Tuning a minibinder against a Knr4/Smi1-like protein

The target is a bacterial Knr4/Smi1-like domain-containing protein, and the starting design is a 63-residue helical minibinder. All structures and binding outcomes here are computed predictions, with nothing measured.

Target: MKPRGMDYIEKASRKYGGALSLHPPYEGPEDGRVPEELYSVLRVSDGVSETMNAPGGGETEIAWIIYTHEMILRWSSFYNENYGVCGAVFSDDGADCVYILKYDGTVACFDCAYNEEFKTAESLSDFFL

Starting design: SRNEGFIRRFLNAGFSADQVKQQIKDYAKRYFAERGLYPSEEDPRFKALTQQFFDILDEVLAQ

Folding the sequences together gives this model.
Amino acid sequence: MKPRGMDYIEKASRKYGGALSLHPPYEGPEDGRVPEELYSVLRVSDGVSETMNAPGGGETEIAWIIYTHEMILRWSSFYNENYGVCGAVFSDDGADCVYILKYDGTVACFDCAYNEEFKTAESLSDFFL
Amino acid sequence: SRNEGFIRRFLNAGFSADQVKQQIKDYAKRYFAERGLYPSEEDPRFKALTQQFFDILDEVLAQ
């Protein structure tokens, strides 16, 4: 049996088709503002980013598939304070769009340029399909 | 803005202006695909989105 967080990471790898950058596991206390489902990934890797090779060598980050624990707290507070967004901001597309895990378990996309939020998945599991 | 951050990330990683323009087009394709749309690069909606990024790129390069 593999950890649930590894299953999410494997699904993300297939969805984005690219190189994922993993990080040391989050080993700190859980925060009530962060949904339990996200800890299944964070306990395996504290954040997961999509990367590509840079012309001069090394890698550059395209987007954050799952933010680190600290980034989730920071960006959730930011989007709530500045845009009234409710939920855990856990991911982005590399530009103006962020993804939110709502309290009802659905996933929304928020485009801050237009102050628009729309549902994009029925669950975190469906989001990574 | 996060769009400026996108541009600066690729430039700082050594991408040429033309390579950054390709990344902008690739981003736009993903943007529309997530919304169920598949415009060609000649579609006015596609051009409008990419032009926003091209304008930012020009501003950043002029610094």

The binder's first helix lies along an acidic target loop, with R2 pairing with target D92, N3 hydrogen bonding to target D96, and R9 reaching nearby backbone. The binder's F10, A13, F15 and Q23 cover a patch formed by target M52, A54, P55 and T60. On its second helix, Y27 and Y31 hydrogen bond to target D93 and D111, while R30 and R35 form salt bridges with target E50 and D111. Its third helix rests F53 against target A95.

Each mutant alters the binder and is compared with the working design, the best so far.

Problem: What do F15L and Y31M do?

Solution: The mutant is far inferior by the score and has no reliable docked position. Loop residue F15 normally covers the target's M52 patch, and Y31 bonds to target D111. Leucine offers less surface and methionine lacks a hydroxyl, so either could be responsible.

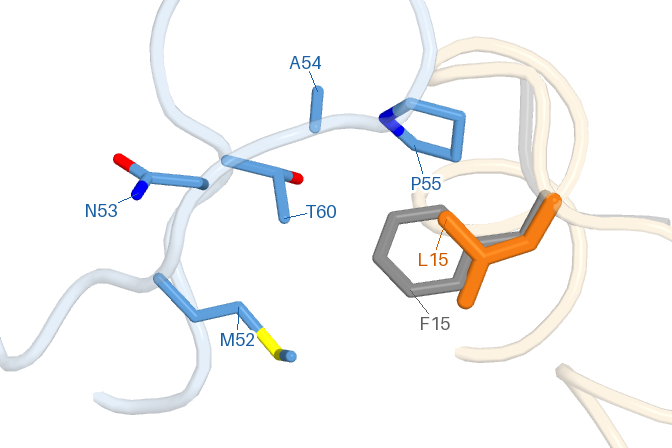
F15L overlaid on the earlier pose near target M52, A54, P55 and T60, with the old side chain gray, the new one orange and target residues blue. Only one of the repeated predictions is pictured each time, with dashes for its possible hydrogen bonds; the text counts only contacts that most of the models share.

Problem: How do Q23V and R30V fare?

Solution: Predicted binding is much weaker, and the placement is uncertain. Valine is shorter than Q23, which leans on target M52, and cannot replace R30's salt bridge to target E50. Its branched shape also suits helices less well.

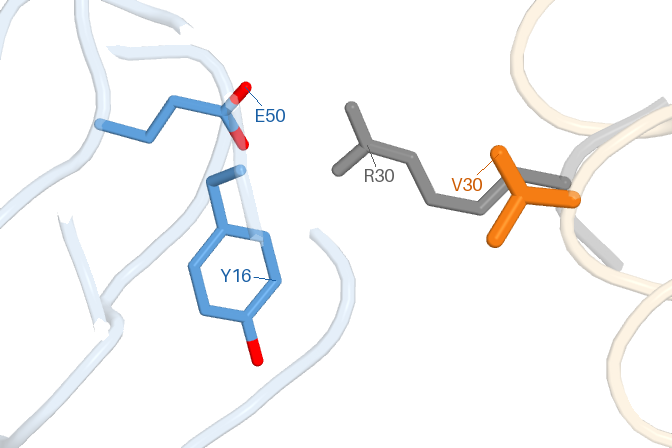
R30V overlaid on the earlier pose, beside target Y16 and E50.

Problem: What about E34N with Q52Y?

Solution: The pair is expected to hurt, and the model cannot place the mutant with confidence. E34 on helix 2 only grazes target Y99, as Q52 on helix 3 does target Y114. Such light contacts leave the decline unexplained.

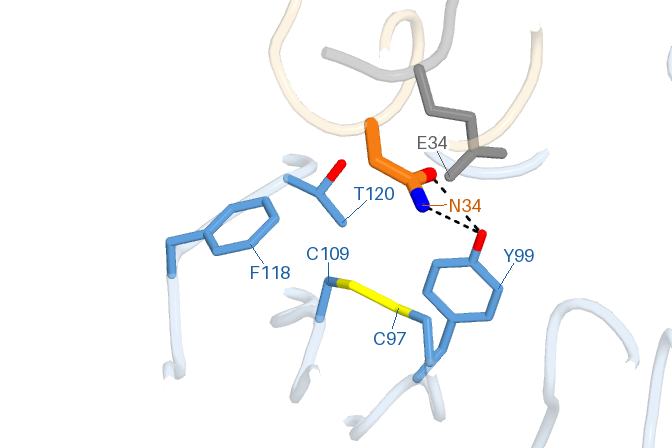
E34N near target C97, Y99, C109 and F118.

Problem: What happens with F15W and R30K?

Solution: This mutant is predicted to bind far more weakly, with no settled pose. Tryptophan may be too bulky for the target's M52 patch. Lysine stays positive but may not match arginine's reach toward target E50.

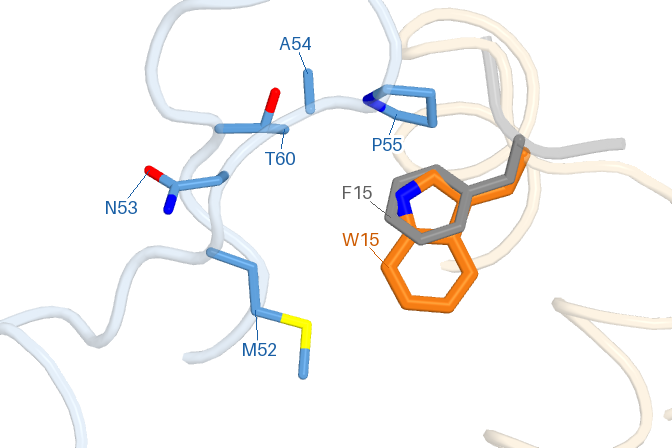
F15W beside target M52, A54, P55 and T60.

Problem: How does R9P combine with F15L?

Solution: By the score it is much inferior, and docking is unreliable. R9 donates hydrogen bonds to the backbone of target E61, I62 and G94. Proline cannot, and may kink helix 1, while leucine again removes the F15 ring.

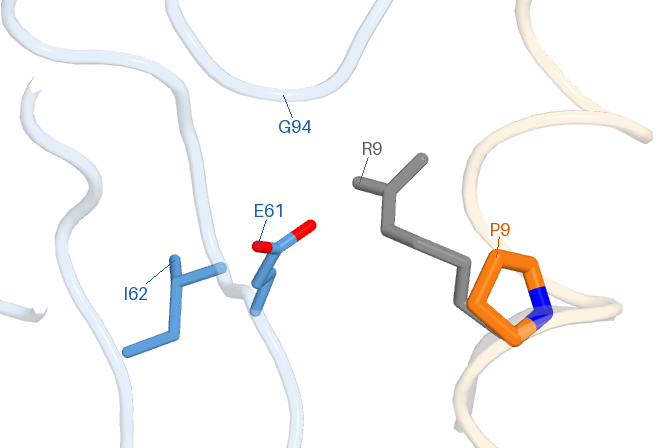
R9P overlaid on the earlier pose, near target E61, I62 and G94.

Problem: And F15T with Y31I?

Solution: These are expected to hurt badly, and no dependable complex emerges. Both swap a ring for a small branched side chain, plausibly uncovering the target's M52 patch and giving up the bond to target D111.

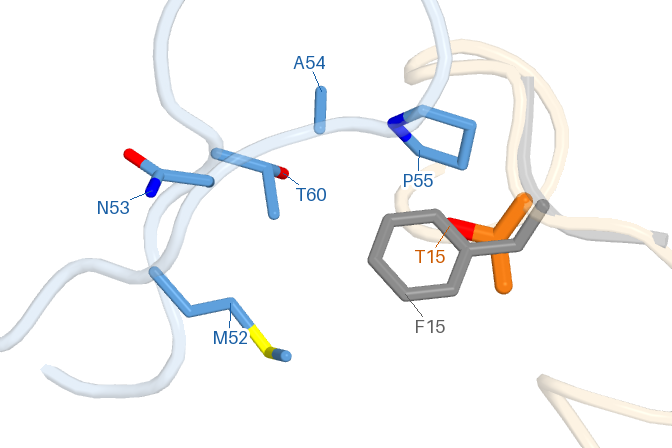
F15T overlaid on the earlier pose, near target M52, P55 and T60.

Problem: What is the effect of R9M and G14S?

Solution: Modelled binding weakens sharply and the pose becomes doubtful. Methionine is long like R9 but cannot donate its hydrogen bonds to the target backbone. G14 just brushes target P55, though glycine may allow a loop turn that serine strains.

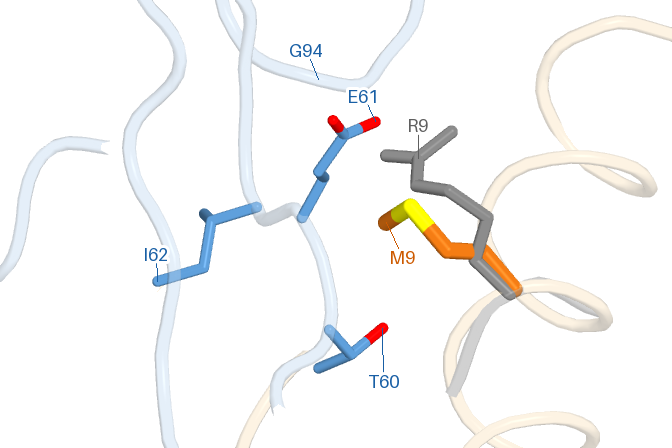
R9M overlaid on the earlier pose, near target T60, E61, I62 and G94.

Problem: How do G14D and Y27W compare?

Solution: They are far inferior by the score, without a trustworthy pose. Y27 fits against target D93 and A95 and bonds to D93, whereas tryptophan is wider and has no hydroxyl. Aspartate also removes the loop's glycine and brings negative charge toward an acidic target.

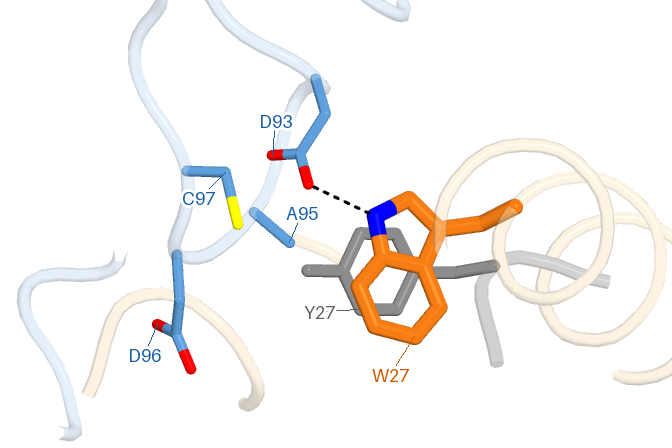
Y27W near target D93, A95, D96 and C97.

Problem: What if Y27W comes with R30M?

Solution: Much weaker binding is predicted, with no clear placement. Tryptophan again replaces the hydroxyl that meets target D93, and neutral methionine cannot pair with target E50. The two effects cannot be separated.

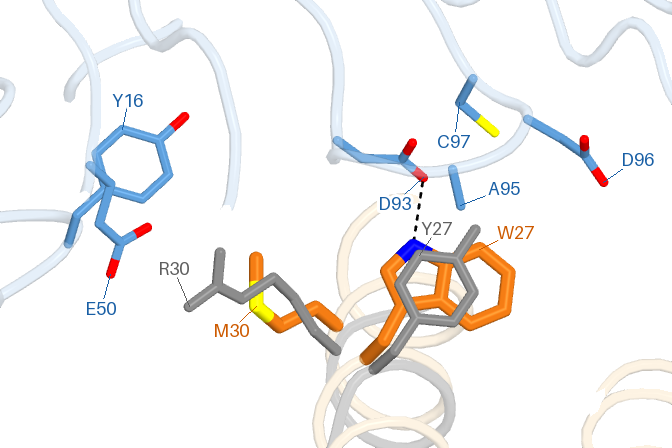
Y27W and R30M near target E50, D93 and A95.

Problem: Where do R2Y and Q52V lead?

Solution: The mutant is markedly inferior by the score and docks uncertainly. R2 pairs with target D92 and bonds to target Y67 and Y79, while Q52 hardly reaches the target. Losing the arginine seems the likelier cause.

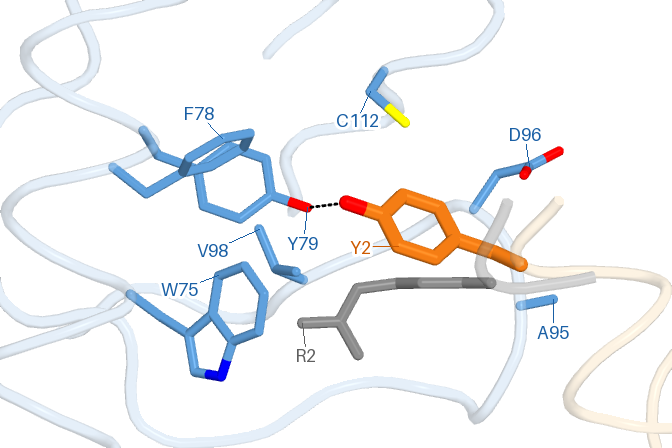
R2Y near target Y79, A95, D96 and V98.

Problem: What do N3R and Q19Y do?

Solution: The mutant is predicted to bind far more tightly and becomes the working design. N3's hydrogen bonds to target D96 give way to a salt bridge from R3, a plausible fit for this acidic loop. On helix 2, Y19 skims target M52 where Q19 skimmed target P55.

The neighbors shift too. The binder's F6 now rests on target G94 and A95. R2 settles against target D92 but lets go of target Y79 and D96, and R9 loses its bond to target E61. The new charge pair is the more obvious explanation, though both mutations arrive together.

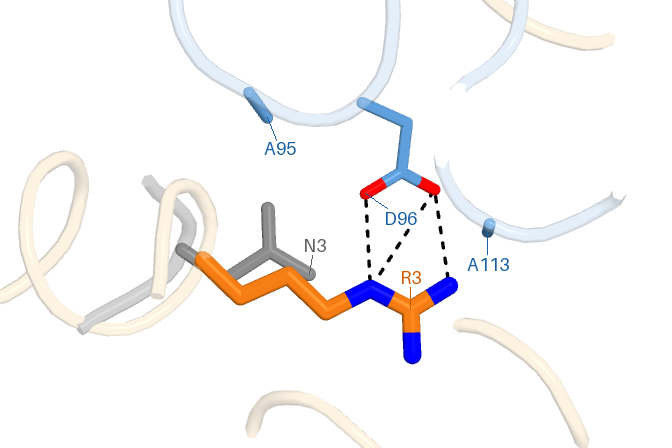
N3R beside target A95, D96 and A113.

Problem: How do F15Y and Y31F fare?

Solution: They are expected to hurt greatly, and the pose is no longer secure. Position 15 gains a hydroxyl beside the nonpolar target M52 and P55, while position 31 loses the one bonded to target D111. Keeping both rings is apparently not enough.

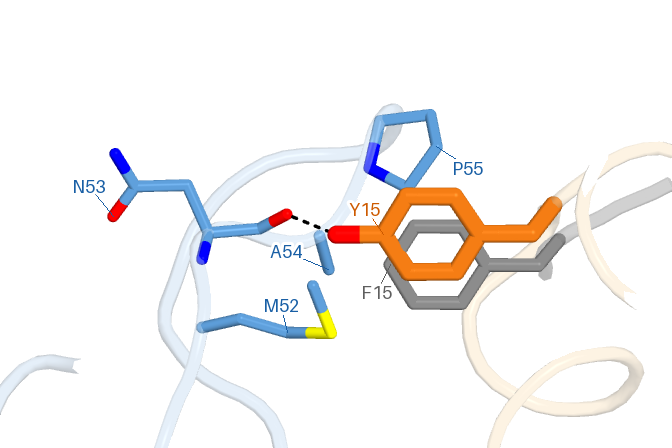
F15Y near target M52, N53, A54 and P55.

Problem: What about D26N with P39L?

Solution: The score is about level, so the working design stays. Neither position 26 on helix 2 nor loop position 39 makes lasting contact with the target, before or after. R9 regains its bond to target E61 without evident benefit.

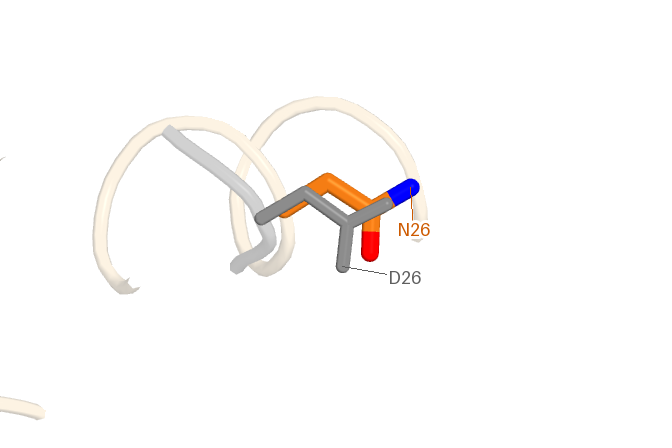
D26N, with no target residue close enough to draw.

Problem: What happens with R2K and R35Y?

Solution: This mutant is predicted to bind more weakly. K2 bonds to target Y79 and still touches target A95, but the salt bridge to target D92 disappears. Y35 stays against target F118 and trades the salt bridge with target D111 for a hydrogen bond. R9 also releases target G94, and F10 leaves target M52. The lost charge pairs probably matter.

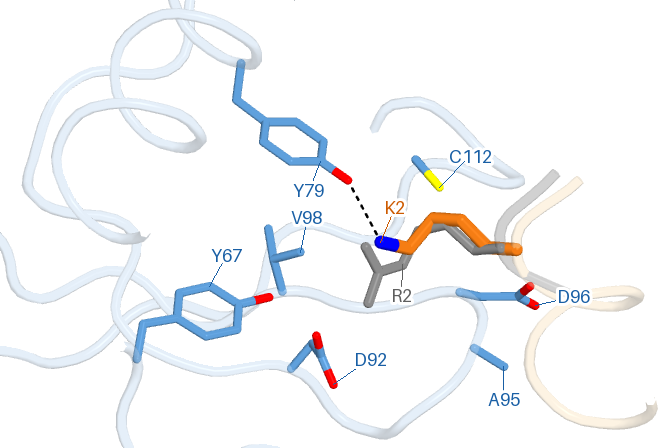
R2K near target Y79, D92, A95 and D96.

Problem: How does D26N do alongside R45I?

Solution: Predicted binding is essentially unchanged, and neither mutation is kept. Position 45 on helix 3, like position 26, has no persistent target contact with either side chain. R2 recovers its bond to target Y79, to little effect.

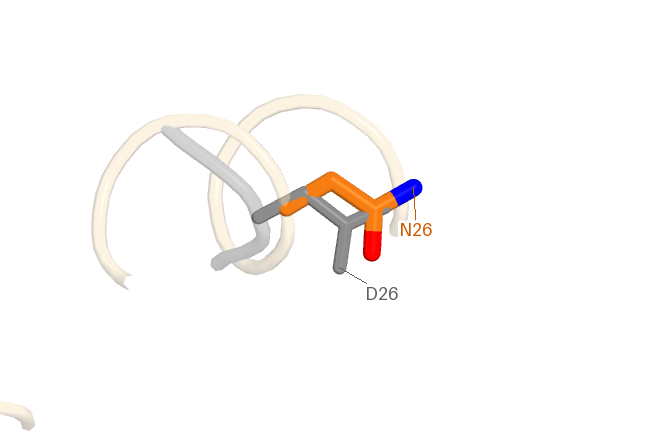
D26N, shown without any nearby target residue.

Problem: What do R2W and G14F bring?

Solution: A large loss is predicted, along with an unreliable pose. Tryptophan cannot reproduce R2's salt bridge to target D92, and phenylalanine may crowd the binder's glycine turn near target P55.

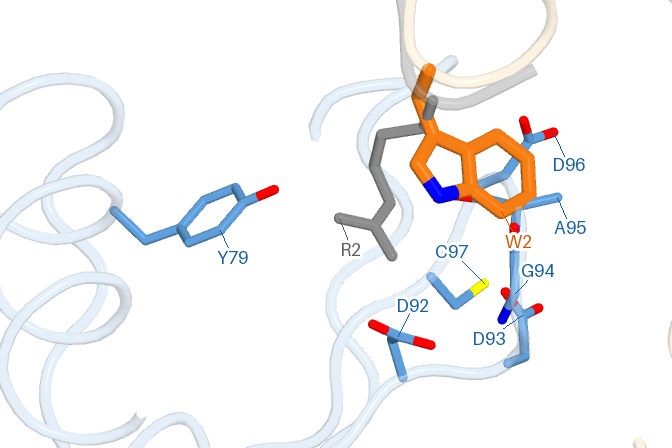
R2W overlaid on the earlier pose, near target Y79, D92 and A95.

Problem: And R2F with Y27N?

Solution: The mutant is far inferior by the score, with no convincing placement. Phenylalanine removes the charge facing target D92. Asparagine is probably too short to replace Y27, which lies against target A95 and bonds to target D93 and the D96 backbone.

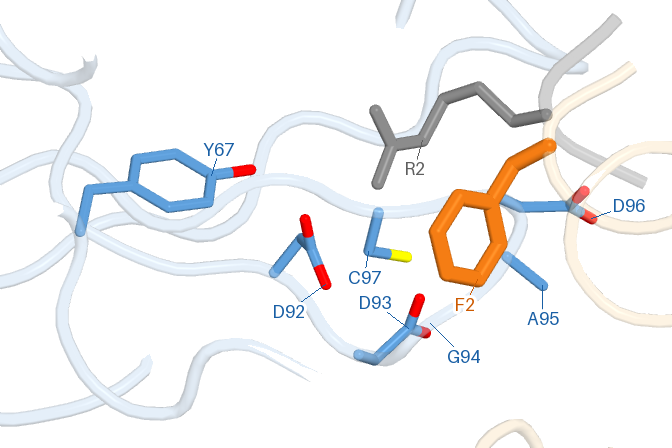
R2F overlaid on the earlier pose, near target Y67, D92 and A95.

Problem: What is the effect of Y19Q and R45I?

Solution: The pair is expected to help, and this becomes the working design. The restored Q19 grazes target P55 instead of M52, and I45 makes no stable target contact. Q23 returns to target M52, F10 moves from there to target T60, and R9 bonds to target E61 again, while Y31 packs less against target D111. R45I changed little alongside D26N, which points toward the reversion without proving it.

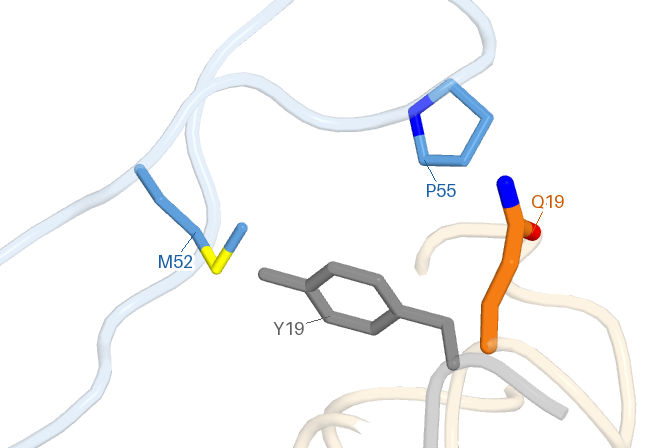
Y19Q near target M52 and P55.

That mutant is the best overall. It differs from the start only by N3R and R45I, has a confidently modelled interface, and is predicted to bind far more tightly.

Final design: SRREGFIRRFLNAGFSADQVKQQIKDYAKRYFAERGLYPSEEDPIFKALTQQFFDILDEVLAQ

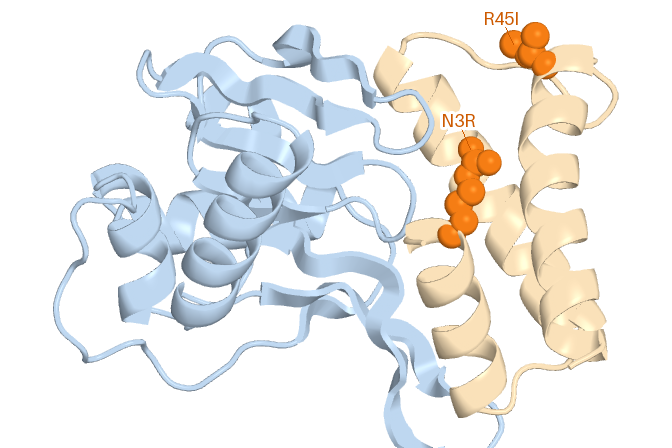
The final complex, with the target pale blue, the binder pale orange and side chains that differ from the start as orange spheres.

The predictions favor a binder that meets this target's acidic groups with arginine: R2 at target D92, R3 at D96, R30 at E50 and R35 at D111. The binder's R9 adds hydrogen bonds to the backbone of target E61, I62 and G94. The favored design also has tyrosine hydroxyls at 27 and 31 for target D93 and D111, phenylalanine at 15 with F10, A13 and Q23 over the target's M52 and T60 patch, and F6 and F53 against target A95.

The predictions argue against replacing R2, R9 or R30, even with lysine at 2 or 30, and against altering G14, F15, Y27 or Y31. Every mutation comes paired with another, so these position-by-position preferences remain inferences. Binder positions 26, 39 and 45 make no steady contact with the target and look the most tolerant of change.